# Mutating a nanobody against a Hyphomicrobium DNA ligase domain

The target is an ATP-dependent DNA ligase family profile domain-containing protein from Hyphomicrobium.

Target sequence: MKPRRSTHRSPARFLGRMSEGAKPAPFPGFVEPCGPTPRQHPPSGDGWLHEIKHDGYRFQAHVREGAVALYTSGGNDWTLRMPTIAASVGAVPVNNVILDGELVAVDAKGNAVFYELPSELKARVKAKLVYYAFDLLHLDGFDLRGADLVDRKRVLEALLADAKGMQLIKYVEHIAGNGEAVLDHACKLGLEGIVSKRADAPYRSGKRPEWIKTNCAVA

Starting nanobody, numbered sequentially: QVQLQESGGGLVQAGGSLRLSCAASGSGFLVPFMDWDRQAPGKQRELVATISIEGVTNYADSVKGRFTISRDNAKNTVYLQMNSLKPEDTAVYYCNAAVLSKSEGGREYWGQGTQVTVSS

This is the structural model for those sequences.
């Protein structure tokens, strides 16, 4: 099978540190998503990675032998409804990949477009879609779900570097350690909250204690 | 719930023009995809035109050059400008939307339809 590009990054170079948790495997198809457990306070400590919670919709992005598919969290194929996201995913320099991420509508400046905006503000916004990728489940014949999250994110970040043709895919950064400080910062910026994830957690489907969602607003 | 309301149909002479509108109202705000379909009496429903939230369009061959789809993302409203109308354009026109909402996830909605009748 010839790759879609004449050159691409070898998965062996990315997988060296992950070899115990990353295993050869066929492409799995749609993977039921990992879901965060809600909590009132984020965890703290060096074993936790804290991410800004993007206000959007969970989507799983596939490249399989050059074919792109974009799935809702329920496994429904919405690829044809999002041609610009599909084009950016197709530009990822791999033969096979599964990304986990959040689809967000943004304005021309890249700021999130909140879905409850007043009509006057909506009239001023030309919305576009951006895919914020925060996890990597499969890469070129390897199942990465058994690897530590911190290693999956390292490979994801490297994969999305030099994002030529991938302008609508953004890597989700994290901060280790102090969850309350990260939450406080997110709340001062008017964001929804954070998701805190165990750095050493494998990816597992369903509602998981390894991912903790903390919202800024006290209900 | 999201509701779709079509308007702008009616009776028009061949060669005339009409402009259809479809507004998505309710709790859903991200609408990545909107279509116009039509169904003539005794025929299957057929796609007429599509538009994505980024403005990417597609048309059935039978209407290319005569019909133009557009949308106003701030109002979640799609429009179909129909020029050079022919009697074979007579149909009920339906709007369809793919909607993402936090409360319902991804869903597809259909309007009730608006009648377009083109007399010779």
């Amino acid at each position: 099978m010839k790759p879609r590009r004449s050159t691409h990054r070898s998965p062996a170079r990315f997988l060296g540190r992950m070899s115990e948790g990353a295993k050869p495997a066929p492409f799995p198809g749609f993977v039921e998503p990992c879901g965060p457990t809600p909590r009132q306070h984020p965890p703290s400590g060096d074993g936790w990675l804290h991410e800004i919670k993007h206000d959007g919709y969970r989507f799983q992005a596939h490249v399989r032998e050059g074919a792109v598919a974009l799935y809702t969290s329920g496994g429904n194929d919405w690829t044809l409804r999002m041609p610009t996201i599909a084009a950016s995913v197709g530009a990822v320099p791999v033969n096979n990949v599964i990304l986990d991420g959040e689809l967000v509508a943004v304005d021309a400046k890249g700021n999130a477009v909140f879905y409850e905006l007043p009509s006057e503000l909506k009239a001023r916004v030309k919305a576009k879609l951006v895919y914020y990728a925060f996890d990597l489940l499969h890469l070129d014949g390897f199942d990465l779900r058994g690897a530590d999250l911190v290693d999956r994110k390292r490979v994801l970040e490297a994969l999305l570097a030099d994002a030529k043709g991938m302008q609508l895919i953004k890597y989700v950064e994290h901060i280790a350690g102090n969850g309350e400080a990260v939450l406080d910062h997110a709340c001062k910026l008017g964001l929804e909250g954070i998701v805190s994830k165990r750095a050493d957690a494998p990816y597992r489907s369903g509602k998981r204690p390894e991912w903790i969602k903390t919202n800024c607003a006290v209900a | 719930q999201v509701q779709l309301q079509e308007s702008g149909g009616g009776l028009v002479q061949a060669g005339g023009s009409l402009r259809l509108s479809c507004a998505a109202s309710g709790s859903g705000f991200l609408v990545p995809f909107m279509d116009w379909d039509r169904q003539a009496p005794g025929k299957q429903r057929e796609l007429v035109a599509t538009i994505s939230i980024e403005g990417v369009t597609n048309y059935a061959d039978s209407v290319k050059g005569r019909f133009t789809i557009s949308r106003d993302n701030a109002k979640n409203t799609v429009y179909l400008q129909m020029n050079s109308l022919k009697p074979e354009d007579t149909a009920v026109y339906y709007c369809n939307a793919a909607v993402l909402s936090k409360s319902e996830g991804g869903r597809e909605y259909w309007g009730q339809g608006t009648q377009v009748t083109v007399s010779s």

All structures and binding effects here are computed, not measured.

## CDR2 and its neighbours

Could you say whether V56I, in CDR2, helps the binder attach to the target?

Result: No, it is predicted to attach less well. Both valine and the longer isoleucine rest on target P83, so the added carbon finds no new partner. Binder K102 also loses contact with target Y115. The starting design stays.

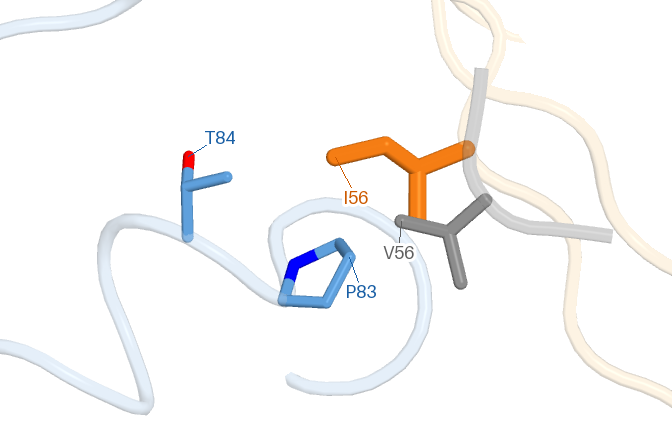
V56I beside target P83 and T84, with the old side chain gray, the new one orange and target residues blue. Each close-up shows one of several predicted models, with close polar atoms joined by dashes; only those that persist from model to model count as bonds in the text.

Does E54D, in CDR2, bring about stronger binding than the starting design?

Result: Yes, stronger binding is predicted. Glutamate hydrogen-bonds to target T84 and touches L129, whereas aspartate lies against K128. Binder P32 gains target Y115 and binder V56 gains T84, although binder K102 leaves Y115. The shorter acid may let the loops settle more closely. E54D is carried forward.

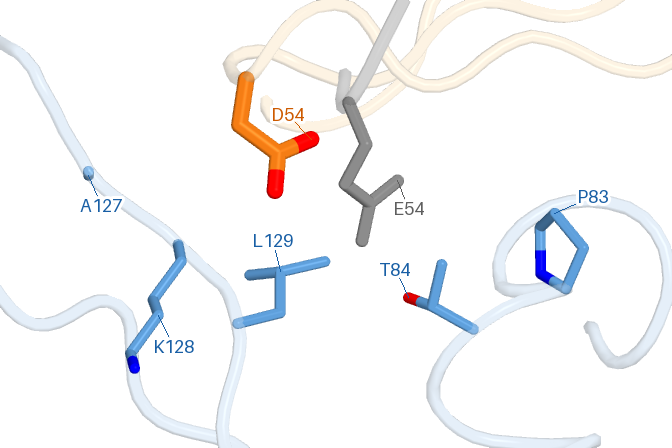
E54D with target T84, K128 and L129.

With D35E+N58F+A98W+L100Y, spanning all three CDRs, is binding tightened or loosened?

Result: Greatly loosened, by the look of the model. Binder E35 keeps the salt bridge to target R81, but F58 merely touches L80, where asparagine hydrogen-bonded to the backbone. Binder W98 trades target R81 for Y57, and Y100 trades F59 and W78 for D55 and Y115. The pose shifts, perhaps to accommodate the added rings, though no single mutation can be blamed.

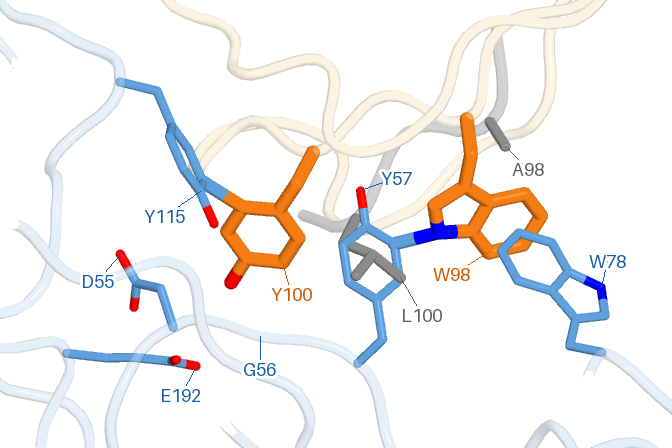
A98W and L100Y near target Y57, W78 and Y115, with the old binder laid onto the new pose.

Evaluate F33Y, in CDR1: better binder, worse binder, or equivalent?

Result: A far worse binder in the prediction, with no reliable placement on the target. Binder F33 nestles among target W78, R81, M82 and L129. This largely nonpolar pocket probably has little room or no partner for a hydroxyl.

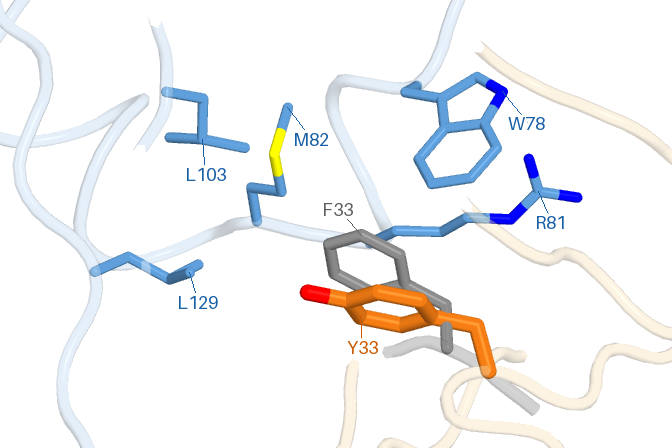
F33Y among target W78, R81, M82, L103 and L129.

Is P32F+D35Q+D54F+N58V, across CDR1 and CDR2, expected to increase affinity?

Result: No; a large decrease is expected, and no convincing complex forms. The mutant removes the charge that pairs binder D35 with target R81, and the amide through which binder N58 bonds to the L80 backbone. It also puts large rings where binder P32 and D54 meet target Y115 and K128. Any of these could contribute.

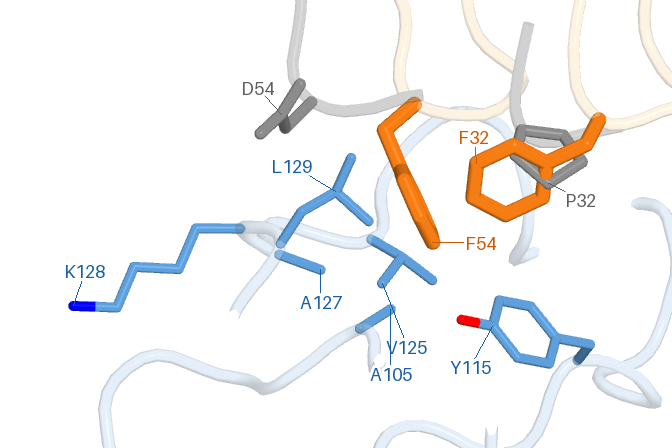
P32F and D54F near target Y115, K128 and L129.

Would you say the binder attaches better after V56R, in CDR2?

Result: No, it is predicted to attach far less well, and its position becomes uncertain. Binder V56 lies against target P83 and T84, a helical surface that seems poorly suited to a long, charged side chain.

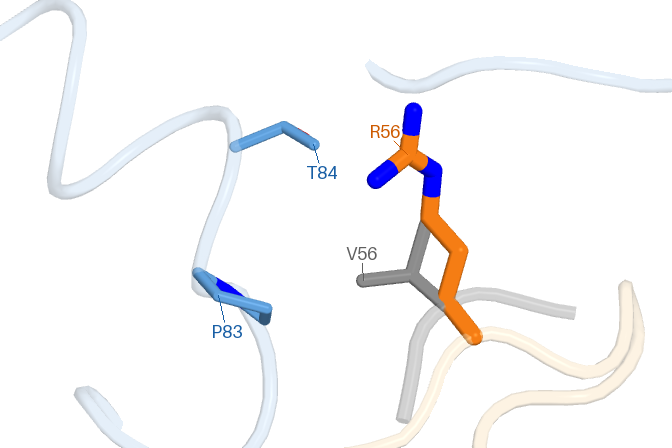
V56R beside target P83 and T84.

## CDR3 and the adjoining loops

Does V99L, in CDR3, bind more strongly than the best design so far?

Result: No; predicted binding is about the same. Either side chain only grazes target W78, so the extra bulk has little to engage. Valine stays.

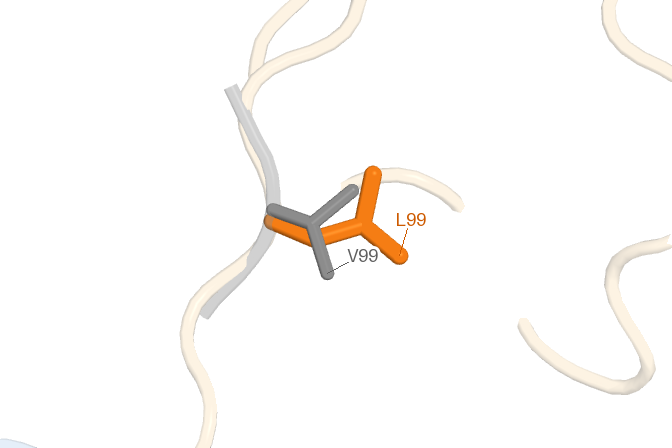
V99L, with no target residue close enough to draw.

With E108R, in CDR3, does the grip on the target tighten or loosen?

Result: It loosens sharply in the model, which finds no dependable pose. Binder E108 forms a salt bridge with target R81, so reversing the charge probably replaces attraction with repulsion.

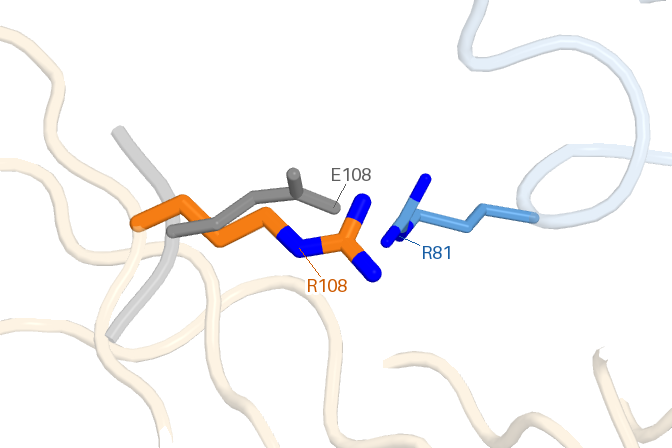
E108R near target R81, with the mutant laid onto the earlier pose.

How does G28D+V56I+S103R+G106R, spread over all three CDRs, rate: better, worse, or equivalent?

Result: A better binder, as predicted. Binder G106 only brushes target T72, N76 and W78, whereas R106 forms salt bridges with D55 and E102, hydrogen-bonds to the G56 backbone and lies against G56 and Y57. Binder D28 skims target Y115 and E116, I56 keeps P83 and T84, and position 103 has no consistent contact before or after.

The pose shifts: binder L30, F33 and I53 gain target V113, L103 and A127 respectively, while binder P32, A98 and L100 lose Y115, R81 and F59. Arginine reaching an acidic patch is a plausible cause of the gain, but it is not tested alone, and V56I by itself was unfavorable earlier. All four mutations are carried forward.

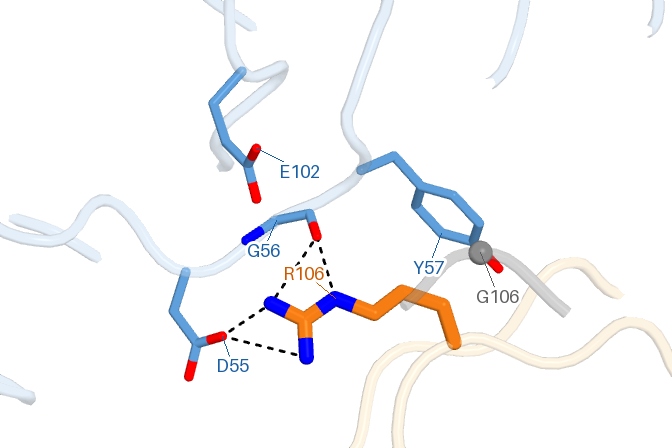
G106R with target D55, G56, Y57 and E102, the old binder laid onto the new pose.

## CDR1 and the surrounding surface

Should L30I, in CDR1, be expected to raise affinity?

Result: No; a large drop is expected. Binder L30 rests on target V113 and Y115, but isoleucine holds no lasting contact and the pose moves. The two are the same size, so branching closer to the backbone seems to spoil the fit.

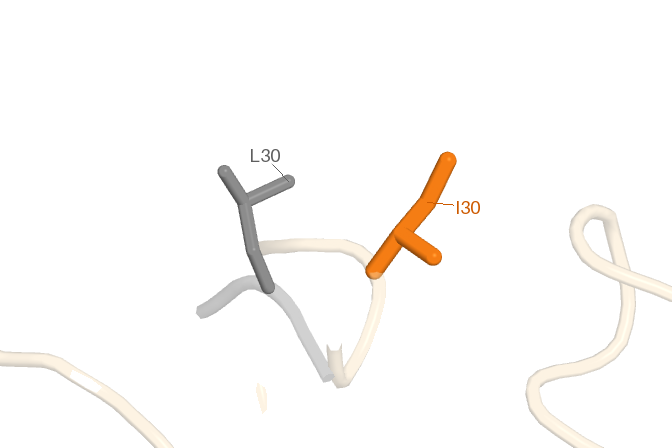
L30I, with the old binder laid onto the new pose and no target residue close enough to draw.

Could you tell whether F29I, in CDR1, improves attachment?

Result: No, modelled attachment is far poorer, with no trustworthy pose. Binder F29 only grazes target Y115 and K122, so its contacts do not explain the loss. The ring may help shape the loop.

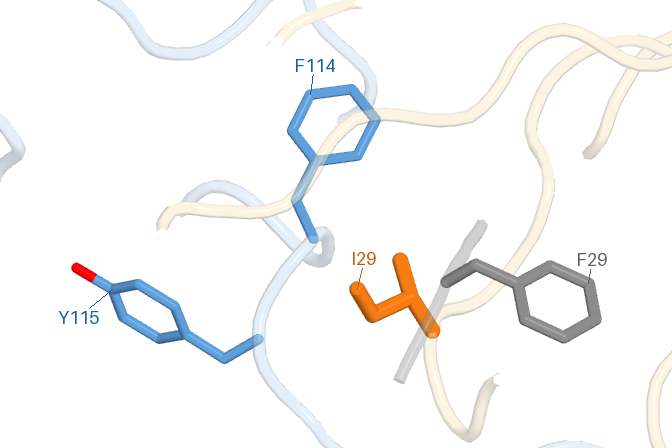
F29I near target F114 and Y115.

Does E108K, in CDR3, give stronger binding than the best design so far?

Result: No, predicted binding weakens. In the current pose, binder E108 leans on target W78, which lysine scarcely reaches. Binder L100 also loses target Y115, and binder R106 loses its salt bridge to D55. As with arginine, positive charge seems unwelcome near target R81.

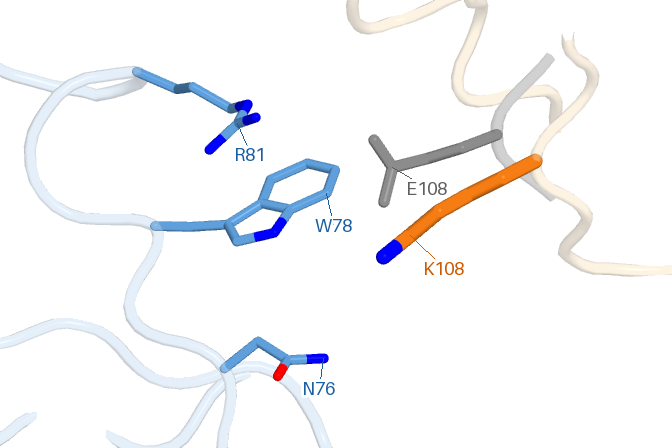
E108K with target N76, W78 and R81.

Is binding tightened or loosened by L30K, in CDR1?

Result: Much loosened, going by the prediction, which cannot place the binder with confidence. Lysine puts a flexible, charged chain where leucine covers target V113 and Y115. Together with L30I, this suggests that both shape and nonpolar character matter.

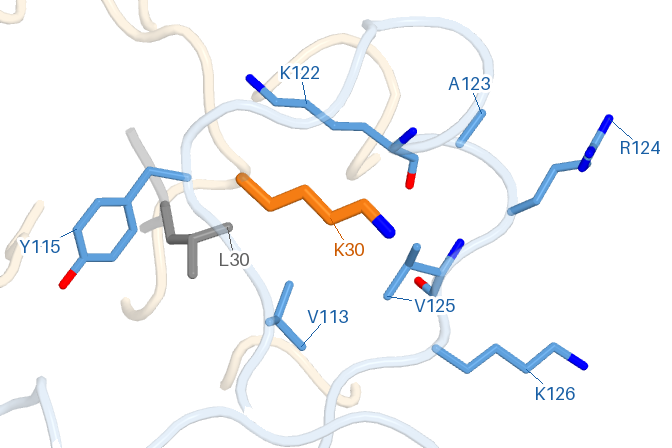
L30K near target V113, Y115 and K122, with the mutant laid onto the earlier pose.

Evaluate L30G+I56S+R106D+R107E, across all three CDRs: better, worse, or equivalent?

Result: A far worse binder, according to the model. Binder G30 loses target V113 and hardly meets Y115, while S56 keeps P83 but loses T84. Binder D106 gives up the salt bridges to target D55 and E102, instead hydrogen-bonding to T72 and N76 and touching W78. Position 107 loses a faint contact with target Y57, and the pose shifts. Lost packing and charge pairing probably both matter, but their shares cannot be separated.

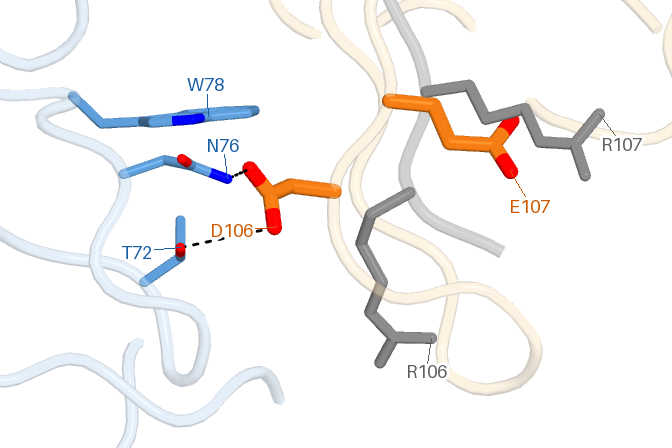
R106D and R107E near target T72, N76 and W78, with the old binder laid onto the new pose.

Is an increase in affinity expected from F33H, in CDR1?

Result: No; a steep decrease is expected, and no credible pose emerges. Binder F33 now touches target L103 as well as W78, R81, M82 and L129. Histidine is smaller and tyrosine larger, but both add polarity, suggesting that the pocket favors a purely nonpolar ring.

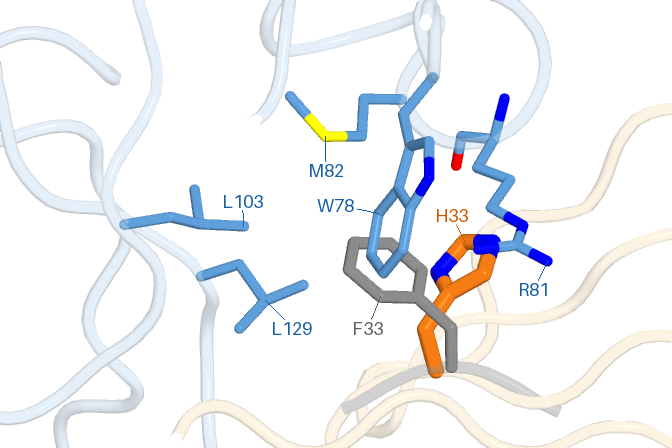
F33H among target W78, R81, M82, L103 and L129, with the mutant laid onto the earlier pose.

## What this target wants

The best design overall carries G28D+E54D+V56I+S103R+G106R. It is predicted to bind far better than the start, with a confidently modelled interface.

Final sequence: QVQLQESGGGLVQAGGSLRLSCAASGSDFLVPFMDWDRQAPGKQRELVATISIDGITNYADSVKGRFTISRDNAKNTVYLQMNSLKPEDTAVYYCNAAVLSKREGRREYWGQGTQVTVSS

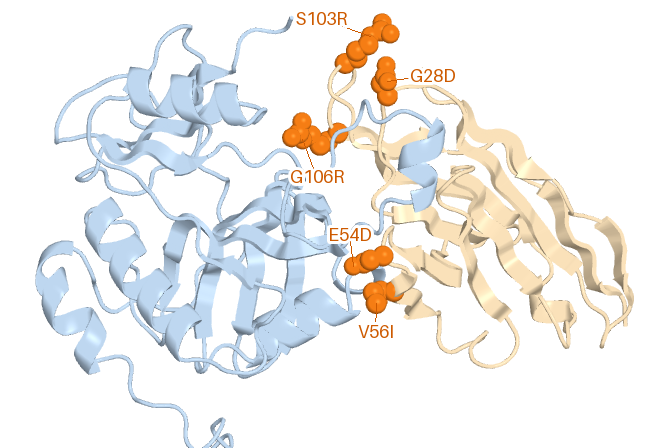
The final complex, with the target pale blue, the binder pale orange and the mutated side chains as orange spheres.

The predictions favor phenylalanine at binder position 33, in the pocket around target W78, M82 and L129, and leucine at 30, against target V113 and Y115. They also favor keeping binder F29 despite its light contact. In CDR2, aspartate beats glutamate at 54, and a compact nonpolar residue at 56 covers target P83 and T84.

The best design pairs binder R106 with target D55 and E102, binder D35 with target R81, and binder N58 with the target's L80 backbone, while binder L100 rests on target Y57 and Y115. These four positions are varied only in combinations, so their individual worth is less certain.

The predictions argue against polar rings at binder position 33, isoleucine or lysine at 30, arginine at 56, and positive charge at 108, where glutamate is preferred.